A nanobody against an immunoglobulin-like domain protein from Blautia

A tryptophan sits on a loop of our target, an immunoglobulin-like domain-containing protein from Blautia sp., beside strands bearing glutamates, a methionine and aromatic rings. What should a nanobody offer such a surface? Every structure and change in binding here is a computational prediction, not an observation.

The target sequence is: MDLQRKSKHFLPNFPPEFVLNEENWGIILTAENITSTTLTLVCTQSGGEPTGELETGSWFILEKWTQEVGWEEVQYIKEKNDLQWTMETYSIPVEDTVKWEINWTNIYEKLSSGKYRIGKEIMDFRKAGNYDTAIYYAEFGKE

The starting nanobody is: EVQLVESGGGLVQAGGSLRLSCVASGITRRTLTMAWYRQPPGNERDWVATIFFGRIDYADSVKGRFTVSRDNAKNTLYLQMNSLEPEDTATYYCWDHHNKIWGQGTLVTVSS

Predicted starting complex, target first:
């Protein structure tokens, strides 16, 4: 069946959501050791089709699942304008696992009970001016 | 929705300097990977520089003359352009790589 026929009148007035542009770099994120203020984010790279060096930085996003709108970013702390992400970059080694300790209290309000996900921006870097990025997520629950 | 608005363009003599700003608005989160591009009159957009947290990459034609910086509290990306040459004449655009959004552009004209 021709996929174009099913979407002929579709006006792509937006780029597709990143679900449609999802890169397949073999990244799986999982969250472990969840406390009231921290978690361990485990990043496993295996397979996929990265074309360069996979990298990330200190940025992350926390979202809470809501019935009405789905994933919604958690509220920032009151002094949100004072916080800056570090300028460090971290390599993600091929066919390996790395772990990062995440403390969200400098960015986000205390998490209530619920279903959450943490997102990380990852770059597939080939050379200056030649790269792609995507956000990968790990889901977790909070009591 | 996220919008990008560039400003700071104008007419400058060769050897001069300008600082461009790109303000991100419509904001639900802090900006991620961002870049500057430029489009010379009658030509395609050329990559100028990219910032990915701590790494900044520059096109060879601007290295040593242009500097990118970011103020995350203001969601603003800057391009400091020094030692401008007539070949730097272009409309300069900022690019939000995650949201796939261009700004409207700001025109820089460098006269001899």
């Amino acid at each position: 069946m021709d996929l174009q026929r099913k979407s002929k009148h579709f006006l792509p007035n937006f780029p597709p959501e990143f679900v449609l542009n999802e890169e397949n770099w073999g990244i799986i994120l999982t969250a472990e050791n969840i406390t009231s203020t921290t978690l361990t984010l485990v990043c496993t790279q295996s397979g996929g089709e990265p074309t360069g060096e996979l990298e990330t930085g200190s940025w992350f996003i926390l979202e809470k699942w809501t019935q009405e709108v789905g994933w919604e970013e958690v509220q920032y702390i009151k002094e949100k304008n004072d916080l800056q992400w570090t300028m460090e970059t971290y390599s993600i080694p091929v066919e390996d696992t790395v772990k990062w300790e995440i403390n969200w209290t400098n960015i986000y309000e205390k998490l209530s009970s619920g279903k959450y996900r943490i997102g990380k921006e990852i770059m597939d870097f080939r050379k200056a001016g030649n790269y792609d990025t995507a956000i990968y997520y790990a889901e977790f629950g909070k009591e | 929705e996220v919008q990008l608005v560039e400003s700071g363009g104008g007419l400058v003599q060769a050897g001069g300097s300008l600082r461009l700003s790109c303000v991100a608005s419509g904001i639900t989160r802090r900006t991620l990977t961002m870049a500057w591009y430029r489009q010379p009159p009658g030509n395609e957009r050329d990559w100028v520089a990219t910032i990915f947290f701590g790494r900044i990459d520059y096109a060879d034609s601007v290295k040593g003359r242009f500097t990118v910086s970011r103020d995350n509290a203001k969601n603003t990306l800057y391009l400091q352009m020094n030692s401008l040459e007539p070949e730097d004449t272009a409309t300069y655009y900022c690019w939000d790589h995650h949201n796939k959004i261009w700004g409207q552009g700001t025109l820089v004209t460098v006269s001899s």

Numbering runs sequentially along each chain, without an antibody scheme. Each trial mutates the binder and is compared with the baseline, the best design so far.

Does H98R, in CDR3, damage the interface? Yes, binding likely suffers. The histidine rests against the target's I135, and with arginine the model cannot settle on a binding pose. A long, charged side chain may suit that hydrophobic neighbor less well than a compact ring.

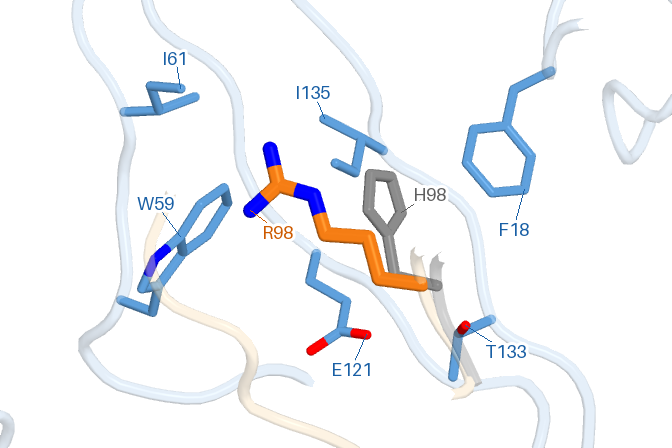
H98R laid onto the earlier pose near target W59, E121 and I135, with the old side chain gray, the new one orange and target residues blue. Throughout, dashed lines are the polar contacts of just the one model drawn; the text follows the consensus of the predictions, so the two can differ.

Does F52Y/G54R/K100Q tend to improve binding or spoil it? It is predicted to spoil it badly, leaving no reliable pose. In the baseline's CDR2, F52 lies against target E55 and M123 and G54 grazes target M87, while K100 in CDR3 has no steady partner. We cannot divide the blame among them.

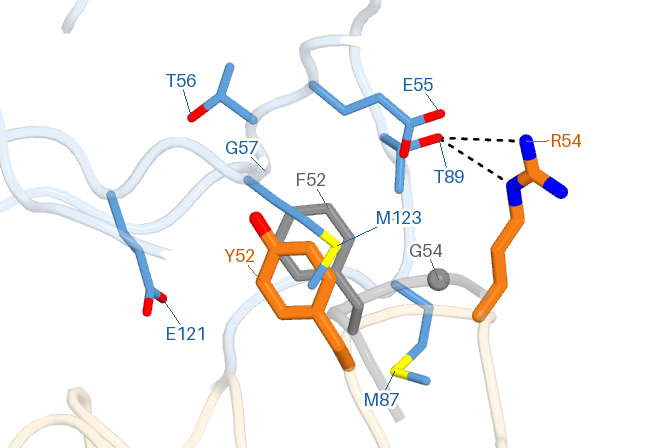
F52Y and G54R near target E55, M87 and M123.

Were the binder to carry R29H/R30G/H97Q, how would it fare? Likely far better than the baseline. In CDR1, H29 keeps the arginine's contact with target I61 and adds the loop tryptophan, W59, while G30 gives up target Y76. In CDR3, Q97 still touches target T133 but loses the histidine's hydrogen bond to its backbone and the contact with Y131. Shedding long cations beside a largely hydrophobic patch may help, though no single mutation can claim the gain. All three are carried forward.

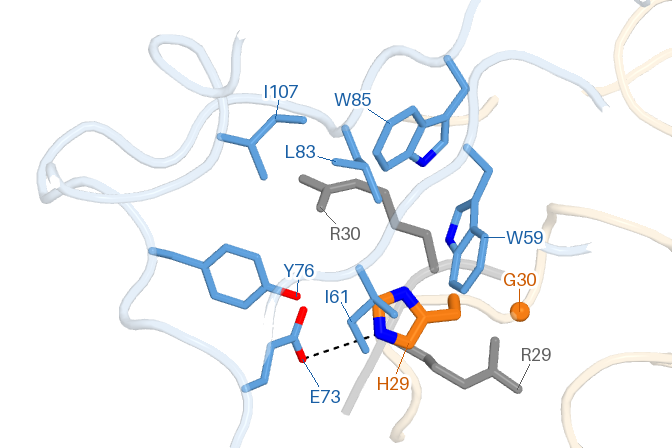
R29H and R30G near target W59, I61 and Y76.

If we make T33K in CDR1, do we lose affinity? Yes, predicted affinity falls sharply. The threonine hydrogen-bonds to target E121, so lysine might seem a natural partner, yet no credible complex emerges. The spot probably has room for a short hydrogen-bond donor and little more.

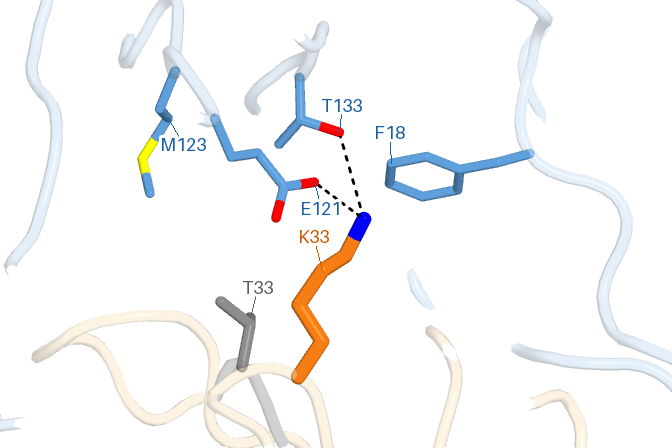
T33K near target E121, M123 and T133.

What happens when CDR2 carries R55H/D57E? Binding probably deteriorates a great deal, and the pose becomes uncertain. The binder's R55 forms a salt bridge with the target's E55 and leans on F125, while the binder's D57 touches target A128. A shorter, mostly neutral histidine would struggle to keep that bridge, although the longer acid may also contribute.

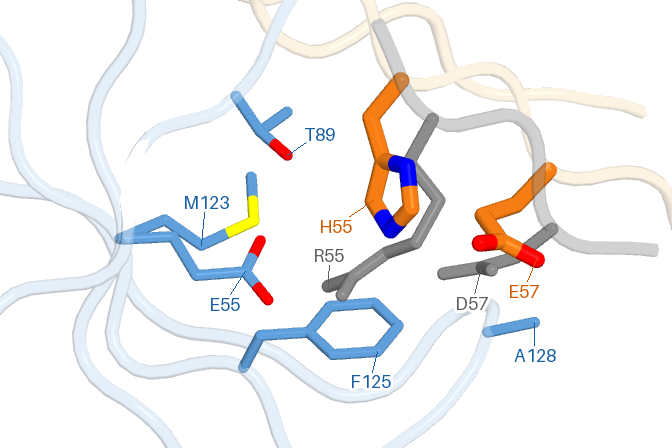
R55H and D57E near target E55, F125 and A128.

Does G54R on its own harm the interface? Yes, binding likely suffers severely. The backbone of G54 now hydrogen-bonds to the backbone of target M87. Arginine keeps that bond and adds contact with M87, but binder L32 and F53 both lose target E121. Perhaps the loop needs glycine's small size and flexibility to seat its neighbors.

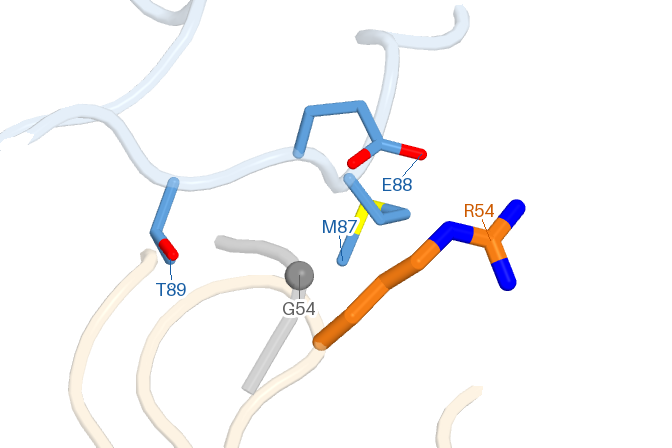
G54R near target M87, E88 and T89.

Does F53Y, next door in CDR2, help or hinder? It is predicted to help. The phenylalanine lies against target T56, G57, T89 and E121. Tyrosine keeps G57 and T89, reaches M87 and hydrogen-bonds to the backbone of W59, so its hydroxyl plausibly anchors the ring. The pose shifts, bringing binder H29 and L32 to target W85. Y53 joins the baseline.

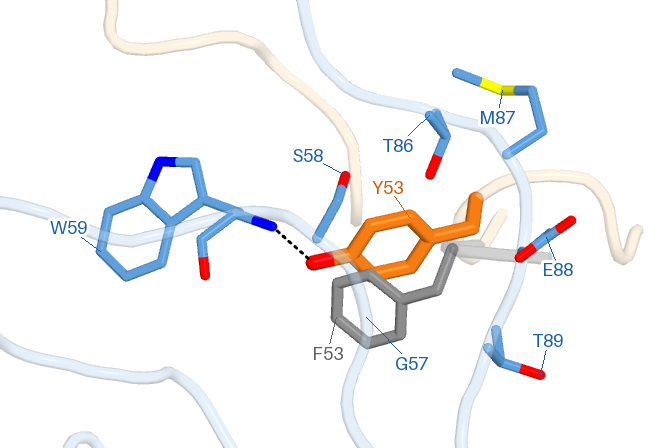
F53Y near target G57, W59, M87 and T89.

How would the binder fare with H29R/G30R/Q97H, restoring the starting residues there? Likely worse than the baseline. As the pose moves, R29 gives up the histidine's hydrogen bonds to target E73, Y76 and W85, instead bonding to W59 through the backbone and touching Y76 and I107. R30 only brushes the target, and H97 trades the glutamine's hydrogen bond to target T133 for contact with Y131. The earlier trio thus keeps its advantage alongside Y53.

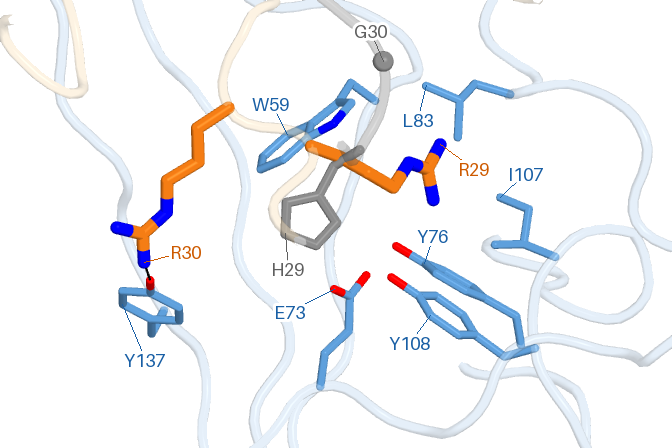
H29R and G30R near target W59, E73, Y76 and I107.

Does making T31N/G54T cost us affinity? Yes, the predicted loss is large. Position 31 in CDR1 has no steady contact before or after. T54 loses the glycine's backbone hydrogen bond to target M87, the pose shifts, and binder T50 loses its bond to target Y131. This fits a preference for glycine at 54, though T31N may play a part.

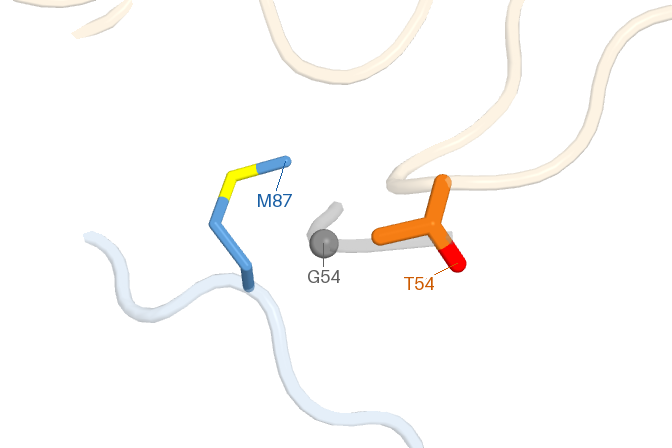
G54T beside target M87.

What becomes of binding with F52K? It probably weakens greatly, with no dependable pose. The phenylalanine sits among target E55, T89 and M123. Lysine offers a charge for the glutamate, but presumably cannot replace the ring's broad, nonpolar face.

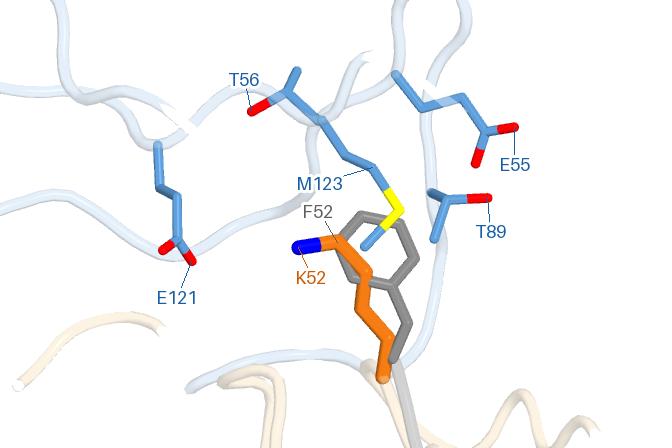
F52K laid onto the earlier pose near target E55, T89 and M123.

Does Q97A damage the interface? Yes, binding likely suffers heavily. The glutamine rests on target T133 and hydrogen-bonds to it, whereas alanine only skims T133 and E121. This CDR3 position appears to need both reach and a polar tip.

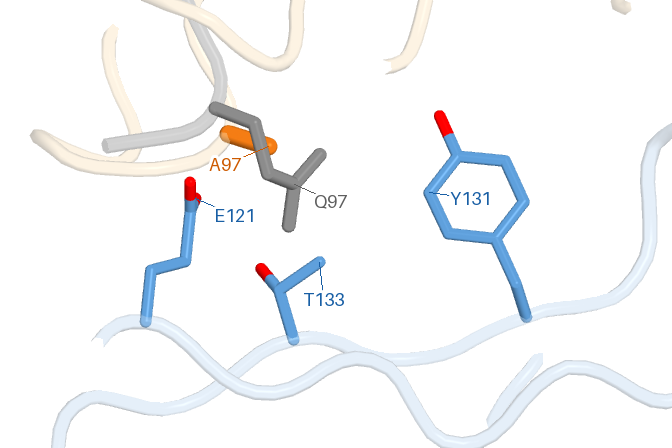
Q97A near target E121, Y131 and T133.

Does T31L/W95M tend to improve binding or spoil it? In the model, it improves it. L31, like the threonine, finds no steady partner, while at the base of CDR3 the tryptophan's contact with target P15 gives way to a methionine against E17. The pose shifts: binder H98 gains a hydrogen bond to target E121, and Q97 moves its bond from target T133 to Y131. The benefit may come from this reseating, but neither mutation is isolated. Both are kept.

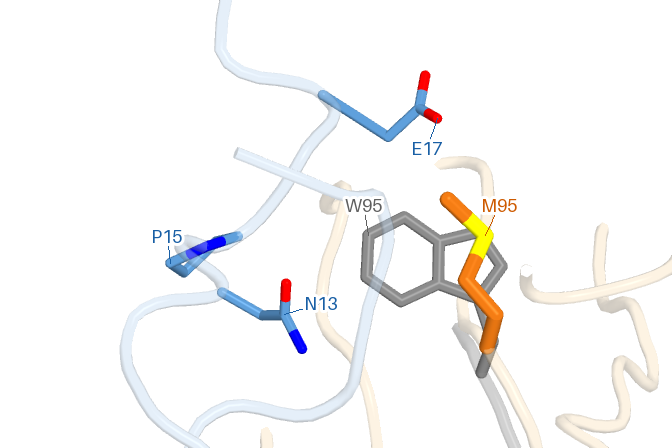
W95M near target N13, P15 and E17.

Were we to introduce F52V/R55W/Q97Y, how would the binder compare? It would likely be worse. In a shifted pose, V52 touches target M123 and F125 but loses E55 and T89. W55 has no steady contact, so the salt bridge is gone. Y97 lies on target Y131 and T133, exchanging the glutamine's bond to Y131 for a backbone bond to T133. The CDR2 losses plausibly outweigh anything gained.

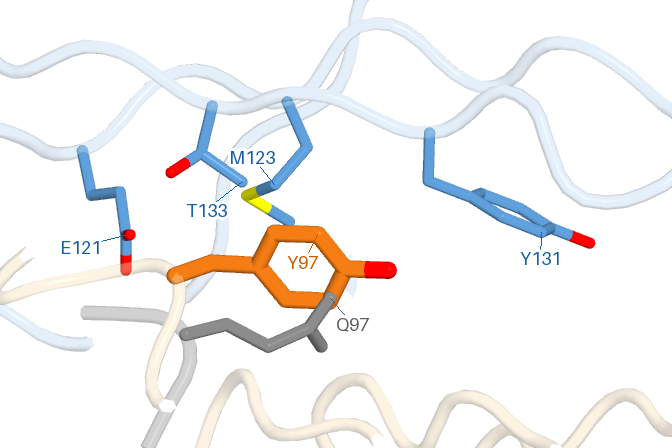
Q97Y near target E121, Y131 and T133.

If we make R55K, which keeps the charge, do we lose affinity? Yes, it is expected to fall steeply. Lysine retains both the salt bridge to target E55 and the contact with F125, so the contacts do not explain the drop. Arginine's flat guanidinium group may simply fit them better.

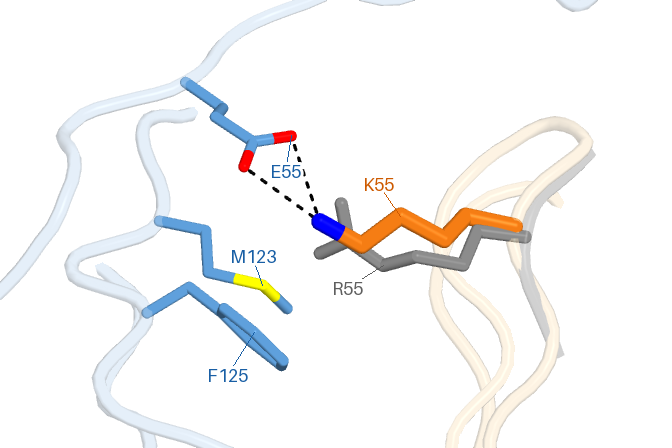
R55K near target E55, M123 and F125.

What happens with G30L/F52P/H98F? Binding probably deteriorates sharply, and the model cannot place the binder reliably. Leucine adds bulk where G30 just brushes target W85, and proline removes the ring at 52. H98 now nestles among target W59, E121 and I135, and phenylalanine cannot supply its hydrogen bond to E121. Any of these could be responsible.

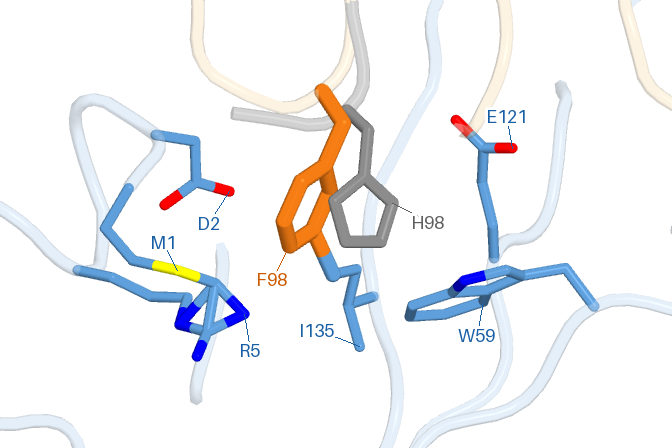
H98F near target W59, E121 and I135.

Does H29R/F52R/D57L hurt the interface? Yes, binding likely suffers greatly, again without a trustworthy pose. The replaced residues touch target W59 from position 29, E55, T89 and M123 from 52, and A128 from 57. A cation at 52 echoes F52K, but the other mutations cloud that reading.

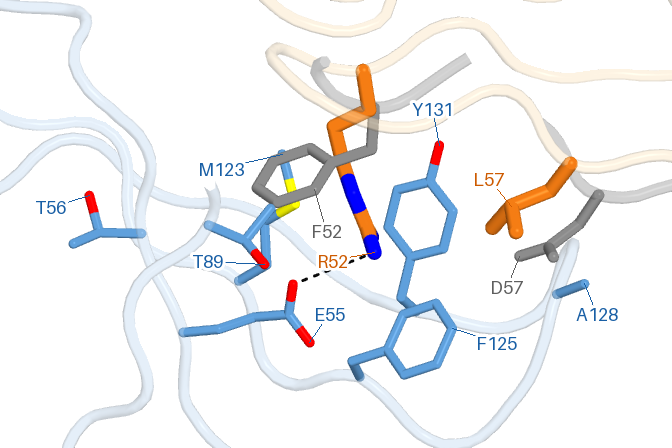
F52R and D57L near target E55, M123 and A128.

Does L32V, in CDR1, strengthen binding or weaken it? By prediction, it seems to do neither. Leucine lies against target W59, W85 and M87, while valine only grazes the latter two. Binder H98 loses its bond to target E121, and T28 picks up target Y76, which may compensate. The baseline keeps its leucine.

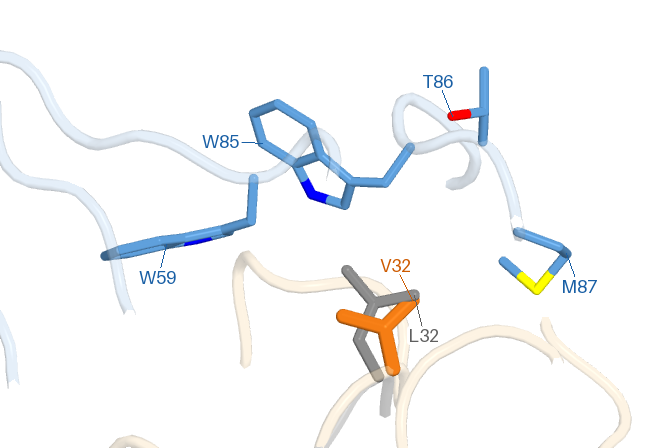
L32V near target W59, W85 and M87.

The best design overall carries R29H/R30G/T31L/F53Y/W95M/H97Q. It is predicted to bind far better than the start, and its interface is modelled with confidence.

Its sequence is: EVQLVESGGGLVQAGGSLRLSCVASGITHGLLTMAWYRQPPGNERDWVATIFYGRIDYADSVKGRFTVSRDNAKNTLYLQMNSLEPEDTATYYCMDQHNKIWGQGTLVTVSS

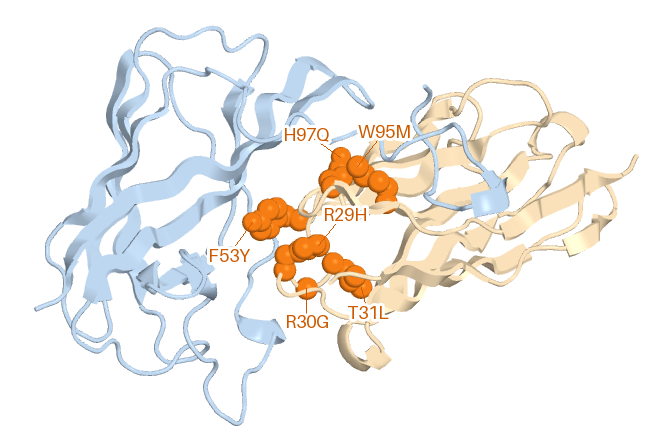
The final complex, with the target pale blue, the binder pale orange and side chains that differ from the start as orange spheres.

So what does this target want? The predictions favor a tightly specified CDR2: phenylalanine at 52 against target M123, tyrosine at 53 bonding to the backbone of target W59, glycine at 54 beside target M87, and arginine at 55 paired with target E55. Along the target's strands they favor neutral hydrogen-bonding side chains, with binder T33 and H98 meeting E121, and binder T50 and Q97 meeting Y131.

Near the target's tryptophans, they favor histidine at binder position 29 and an aliphatic residue at 32, where leucine and valine do about equally well. H29, G30 and Q97 are supported as a group, and L31 and M95 as a pair. The changes to avoid, on these predictions, are long cations at 33, 52, 54 or 98, trimming 97 to alanine, and even lysine for the arginine at 55. A nearby glutamate is not reason enough to add a positive charge, since shape seems to matter at least as much.